# Designing a minibinder against Candida riboflavin kinase

Target, Candida riboflavin kinase: MTVSNNTSVTYPIQQQATIIAGFGRGSSELGIPTANIPINTELNKLEPGIYYGWCKLIPLTAQCDEIKKRVDGKDVLFNHGNELTNEERDIFPMVMSIGWNPYYHNKDKTAEVHIIHKFQKNFYGSKIEYVVLGYIRPELNFDSIDELIDTINSDIEFAKSKLKSDEESGKEYFTK

Starting binder: GLTKTQIKVMNEILDRAKENLKKSSIDDYDDILSYYVMLADRAALDKDEMREIKEELEKEQIKASQ

Folding the sequences together gives this model.
Amino acid sequence: MTVSNNTSVTYPIQQQATIIAGFGRGSSELGIPTANIPINTELNKLEPGIYYGWCKLIPLTAQCDEIKKRVDGKDVLFNHGNELTNEERDIFPMVMSIGWNPYYHNKDKTAEVHIIHKFQKNFYGSKIEYVVLGYIRPELNFDSIDELIDTINSDIEFAKSKLKSDEESGKEYFTK
Amino acid sequence: GLTKTQIKVMNEILDRAKENLKKSSIDDYDDILSYYVMLADRAALDKDEMREIKEELEKEQIKASQ
């Protein structure tokens, strides 16, 4: 048996996290809601880039609403996912961005999950279970905002295509 | 330093965000701002640029709430 001296990523990467108050708690008005999650040892092994997989939001029903500081100091409401509808608690495709975020010390990478579903309200402080299944592309430089948006939409379509060919595999990761 | 292209994309993000804020109800502003800050992050802008975008968009949010 031969093992490379380079560490290789083994998929799937499946973990839970609590969604923190980063910048990515958008409504779906112009696109995909995002959820910032803490980096961890497994995600920190990923090269910066865009990845795909499945995710599921899990409200913390014992937690009351509270006001907390976002990383830029702004007060935001943490509802802990308790406003999620039943449909919003299902398994959804996701795209995960791994990159360097200036707000988290340049020593560690950052992780942001873009859930491919339209949500009615924010879900700061909800748990998220995610499964990273593969790589889409490296980080890119863009010549315009339209090129940026087109690339994000292309990432979404790539993720949907890969996940559709793996019919029912999302459920298998979350039935344990 | 920012490249010429990065400056262009930053300004386009700000301009588009301002236009969307004008068209939207004040209840949607936090979501709109979060979206455009996410776009700035995806454009690989550095910490100083991210701060500038947030400050500019927060000024627009304050104006709209008056």
């Amino acid at each position: 048996m031969t093992v490379s001296n380079n560490t290789s990523v083994t998929y799937p990467i499946q973990q839970q996290a609590t969604i923190i108050a980063g910048f990515g708690r958008g409504s779906s008005e112009l696109g995909i809601p995002t959820a910032n999650i803490p980096i961890n040892t497994e995600l920190n092994k990923l090269e910066p880039g865009i990845y795909y997989g499945w995710c599921k939001l899990i409200p913390l029903t014992a937690q009351c609403d509270e006001i907390k500081k976002r990383v830029d100091g702004k007060d935001v409401l943490f509802n802990h996912g308790n406003e999620l509808t039943n449909e919003e608690r299902d398994i959804f495709p996701m795209v995960m961005s791994i990159g360097w975020n200036p707000y988290y010390h340049n020593k560690d990478k950052t992780a942001e999950v873009h859930i491919i579903h339209k949500f009615q309200k924010n879900f700061y402080g909800s748990k998220i279970e995610y499964v990273v299944l593969g790589y889409i592309r490296p980080e890119l430089n863009f010549d315009s905002i339209d090129e940026l948006i087109d690339t994000i939409n292309s990432d979404i379509e790539f993720a949907k295509s890969k996940l559709k060919s793996d019919e029912e595999s999302g459920k298998e990761y979350f039935t344990k | 330093g920012l490249t010429k292209t990065q400056i262009k994309v930053m300004n386009e993000i700000l301009d588009r965000a301002k236009e969307n804020l004008k068209k939207s109800s004040i209840d949607d502003y936090d979501d709109i701002l979060s979206y455009y800050v996410m776009l700035a992050d995806r454009a690989a802008l550095d910490k100083d640029e991210m701060r500038e975008i947030k400050e500019e968009l927060e000024k627009e949010q304050i104006k709209a709430s008056q």

Every structure and outcome here comes from computation, not from an assay.

## Helices 1 and 2 against the kinase

Q: What happens with R16S in helix 1, D46V in the loop and K47I in helix 3?

A: Predicted affinity decreases sharply, so the start remains the working design. Binder R16 lies against target I145 and forms a salt bridge with target D146. Serine probably can do neither, but the mutant has no reliable pose to inspect.

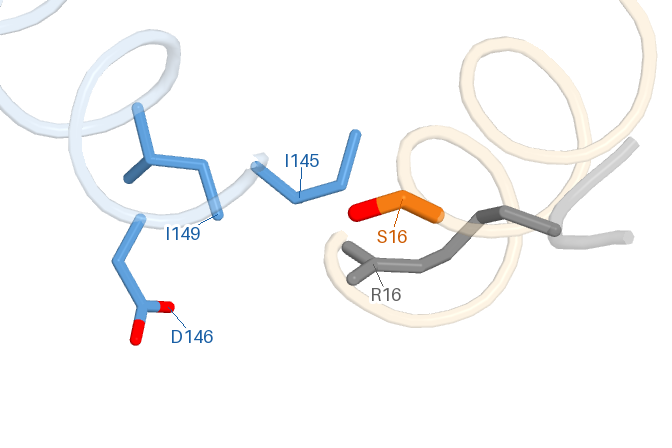
R16S, with the old side chain gray, the new one orange and target I145, D146 and I149 blue. Dashes in these pictures mark polar contacts in a single prediction; the text follows the consensus of the predictions, so the two can differ.

Q: What does V37T do in helix 2?

A: It is predicted to be strongly beneficial and is carried forward. Valine rests on target F23, while the similarly sized but polar threonine has no steady partner. The binder shifts, its D27 and D28 forming salt bridges with target K74 and R25, respectively. This repositioning may explain the gain.

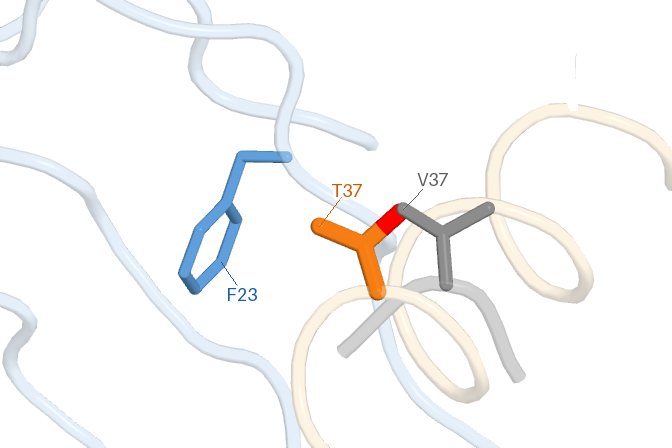
V37T beside target F23.

Q: How do D31W, D41N and K47V fare?

A: They are predicted to be very damaging, and the binder cannot be placed with confidence. Binder D31 holds target R25 through a salt bridge and a backbone hydrogen bond, while binder K47 touches target P102. Losing these may outweigh any relief from removing binder D41's charge near target E112.

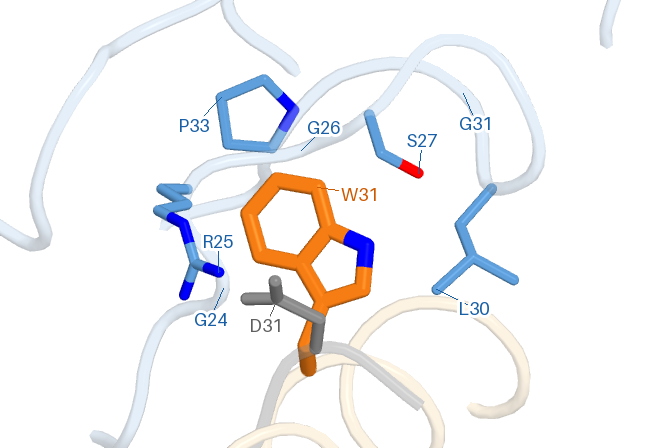
D31W overlaid on the earlier pose, near target R25, G26 and L30.

Q: And D30W with the loop mutation A44S?

A: Predicted affinity is far lower, with no dependable pose. Binder D30 bonds to target R70 and Y124, and binder A44 contacts target E139. A bulky, neutral tryptophan cannot replace the salt bridge to arginine, though either mutation could be responsible.

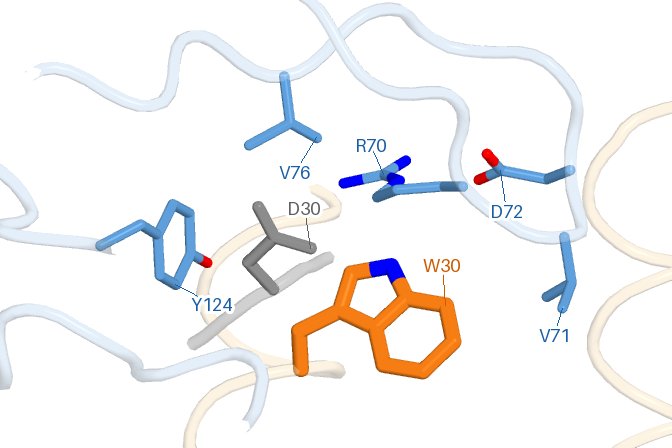
D30W overlaid on the earlier pose, near target R70, V71 and Y124.

## Helix 3 and the surface around target V71

Q: What comes of combining N20D, A44G and E58V?

A: The mutant is predicted to be advantageous and becomes the working design. Binder V58 keeps glutamate's contact with target V71, plausibly a better match for that nonpolar side chain. Binder G44 gives up target E139 and only grazes N141, while binder position 20 has no steady partner before or after. Their contributions cannot be separated.

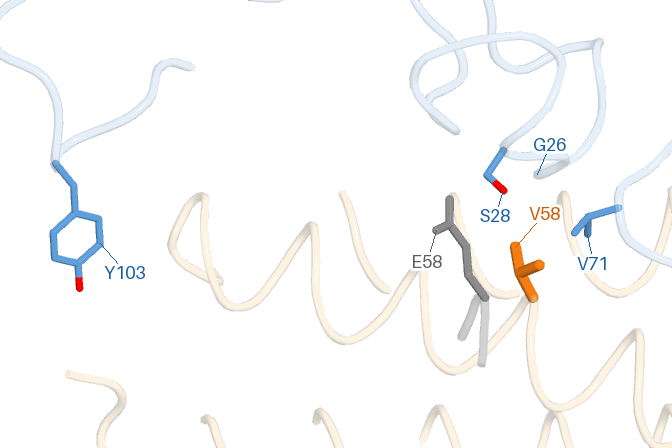
E58V with target V71, G26 and S28.

Q: What about I13W in helix 1, with Q61D and I62R in helix 3?

A: They are predicted to weaken binding greatly, leaving the pose uncertain. Binder I13 meets target I145, where tryptophan may be too large. Binder Q61 hydrogen-bonds to target D72, which could repel aspartate, and binder I62 covers target V71 and D72.

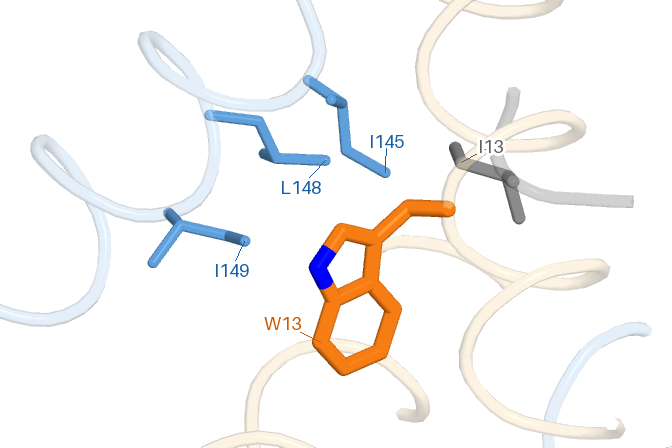
I13W facing target I145, L148 and I149.

Q: How does helix 2 respond to I26W and D30N?

A: Predicted affinity decreases steeply. Binder N30 hydrogen-bonds to target R70, but lacks aspartate's salt bridge and its bond to target Y124. Binder W26 only brushes target K74, which isoleucine sat against. The pose shifts, costing helix 3 contacts with target V71 and D72.

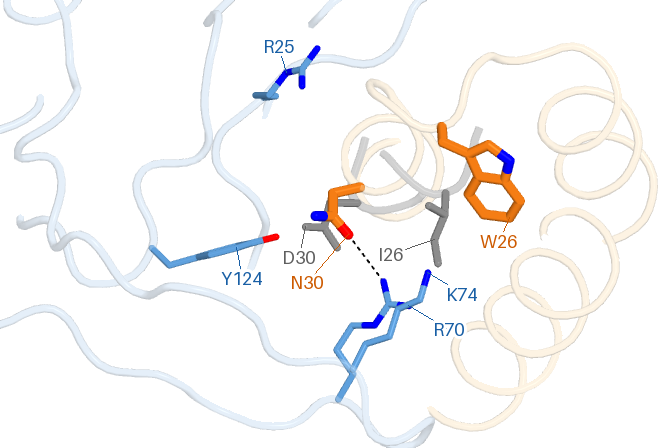
D30N and I26W near target R70, K74 and Y124.

Q: What follows from K8H, D46L and V58Y?

A: The combination is predicted to be highly deleterious. Binder H8 loses lysine's hydrogen bond to the target D143 backbone, and binder L46 scarcely reaches target Y103. In a shifted pose, binder Y58 meets target K74 instead of V71, suggesting that the ring fits valine's place poorly.

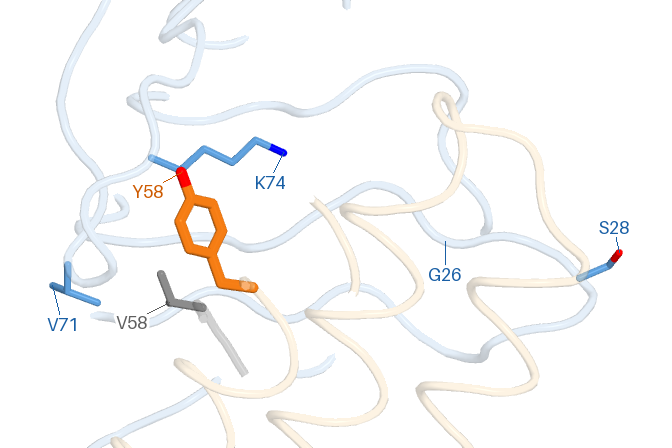
V58Y near target V71 and K74.

## The face of helix 2

Q: What if D31W is paired with L33Q?

A: Predicted affinity is much lower. Tryptophan contacts target G26, L30, G31 and I32, but gives up the salt bridge to target R25. Both D31W mutants fare badly, hinting that charge matters more than added packing. However, L33Q, though without a steady target contact, could disturb the binder's fold.

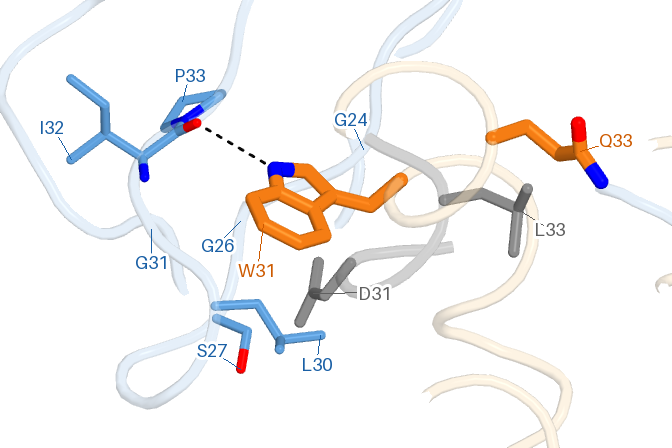
D31W and L33Q, with target G26, L30, G31 and I32.

Q: How do D30Y and D46W compare with the working design?

A: Binding is predicted to weaken substantially. Tyrosine finds no lasting partner, whereas aspartate bonded to target R70 and Y124. Binder W46 gains a contact with target P102, apparently too little to compensate.

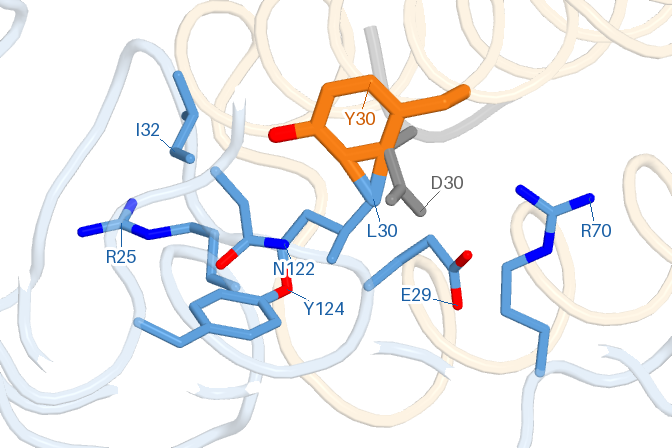
D30Y near target R25, R70 and Y124.

Q: What is the effect of D41L with D46T?

A: The pair is predicted to be very damaging. Leucine settles against target E112, removing a close pairing of negative charges, and binder position 46 stays unengaged. Binder D30 loses its hydrogen bond to target Y124, but other contacts form, so the contacts offer no clear explanation.

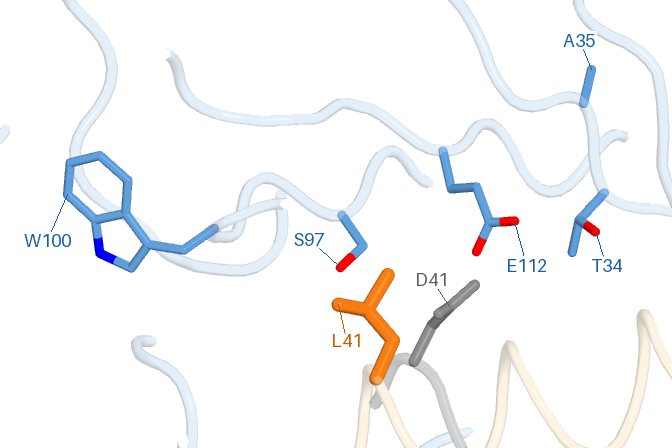
D41L with target S97, W100 and E112.

Q: What does the reversal T37V do?

A: Predicted affinity decreases markedly. Valine returns to target F23, while binder D27, D30 and V58 lose their respective links to target K74, Y124 and V71. Tested alone in both directions, threonine wins, perhaps because valine's contact draws the binder away from better ones.

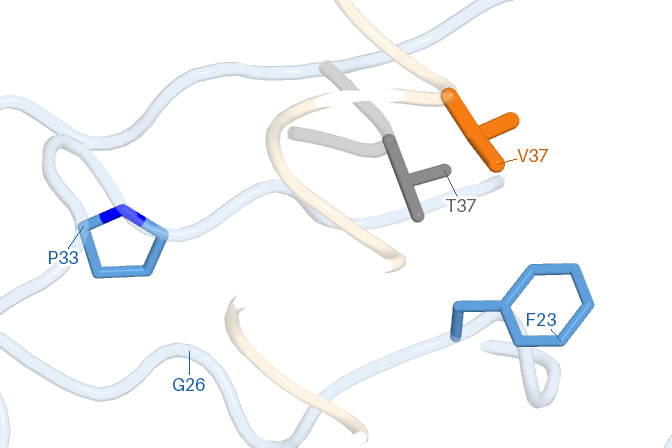
T37V near target F23, G26 and P33.

Q: And R16K, D30N and R42Q together?

A: This mutant is predicted to be severely deleterious. Binder K16 retains target I145 but loses the salt bridge to D146, and binder N30 leaves target R70 and Y124 for P33. Binder Q42 gains a hydrogen bond to target R137, yet the shifted pose also loses salt bridges to target R25 and K74.

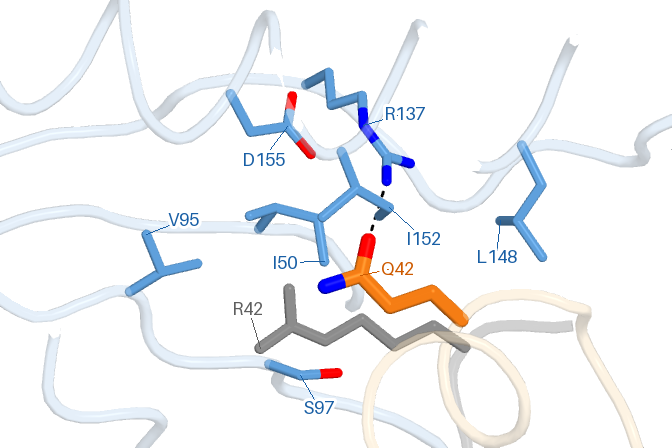
R42Q among target I50, R137 and I152.

## Around the two ends of helix 2

Q: What do K47P, just past the loop, and K54I, further along helix 3, bring?

A: Predicted affinity increases, and both join the working design. Binder K47 lay against target N101 and Y104, which proline only skims, while binder position 54 has no steady contact either way. The pose shifts, and binder D27 takes over from D30 in the salt bridge to target R70. Proline may steady the start of helix 3, but neither mutation is tested alone.

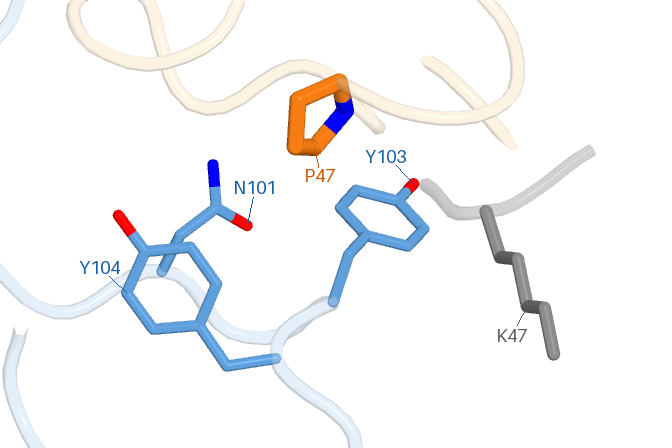
K47P near target N101, Y103 and Y104, with the old binder overlaid on the new pose.

Q: How do K8Y, D27W and L45S turn out?

A: They are predicted to weaken binding considerably. Binder Y8 loses the hydrogen bond to target D143, and binder W27 the salt bridge to target R70. Binder S45 preserves the backbone hydrogen bond to target N101.

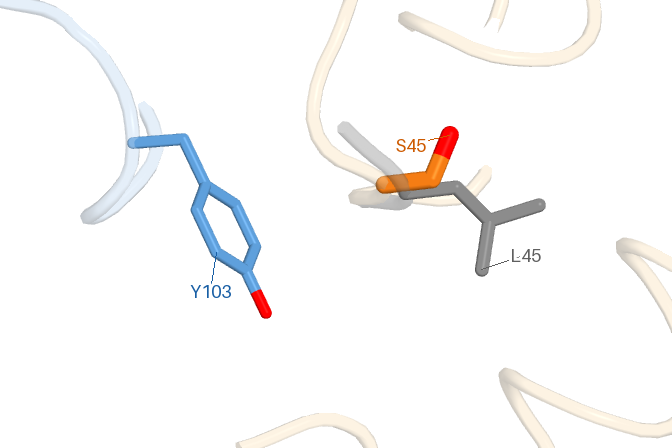
L45S beside target Y103.

Q: What about D27S alone?

A: It is predicted to be neutral and is not adopted. Serine exchanges the salt bridge to target R70 for a backbone hydrogen bond to target R25. Losing that bridge therefore seems insufficient to explain the previous mutant.

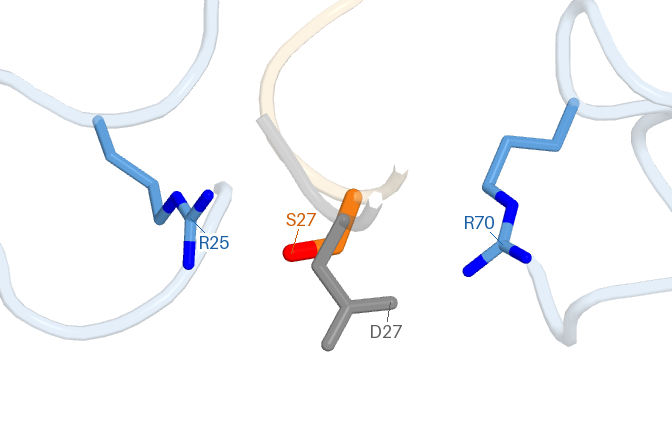
D27S with target R25 and R70.

## The whole interface

The best design carries N20D, V37T, A44G, K47P, K54I and E58V, with a confidently modelled interface and far higher predicted affinity than the start.

Its sequence: GLTKTQIKVMNEILDRAKEDLKKSSIDDYDDILSYYTMLADRAGLDPDEMREIIEELVKEQIKASQ

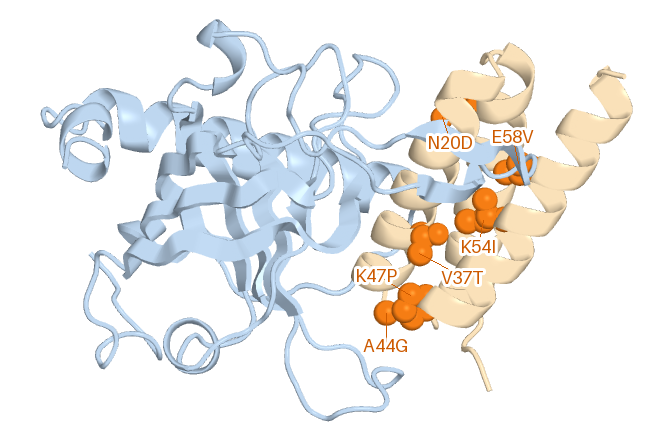
The final complex, with the target pale blue, the binder pale orange and side chains that differ from the start as orange spheres.

The predictions favor aliphatic side chains at binder positions 13 and 39 against the target helix bearing I145, L148 and I149. Around that patch, binder K8 and E12 bond to target backbone, R16 pairs with target D146, and binder R42 bonds to target H114.

They also favor an acidic start to helix 2: binder D28 and D31 face target R25, and binder D27 and D30 face target R70, although position 27 tolerates serine. Binder D41 hydrogen-bonds to target N101 and Y104, and a compact valine at binder position 58 suits target V71.

The clearest predicted preference is threonine over valine at binder position 37. Avoid removing the charges at binder positions 16, 30, 31 and 41, or placing aromatic rings at 8, 13 and 58, bearing in mind that these cautions come only from combined mutations.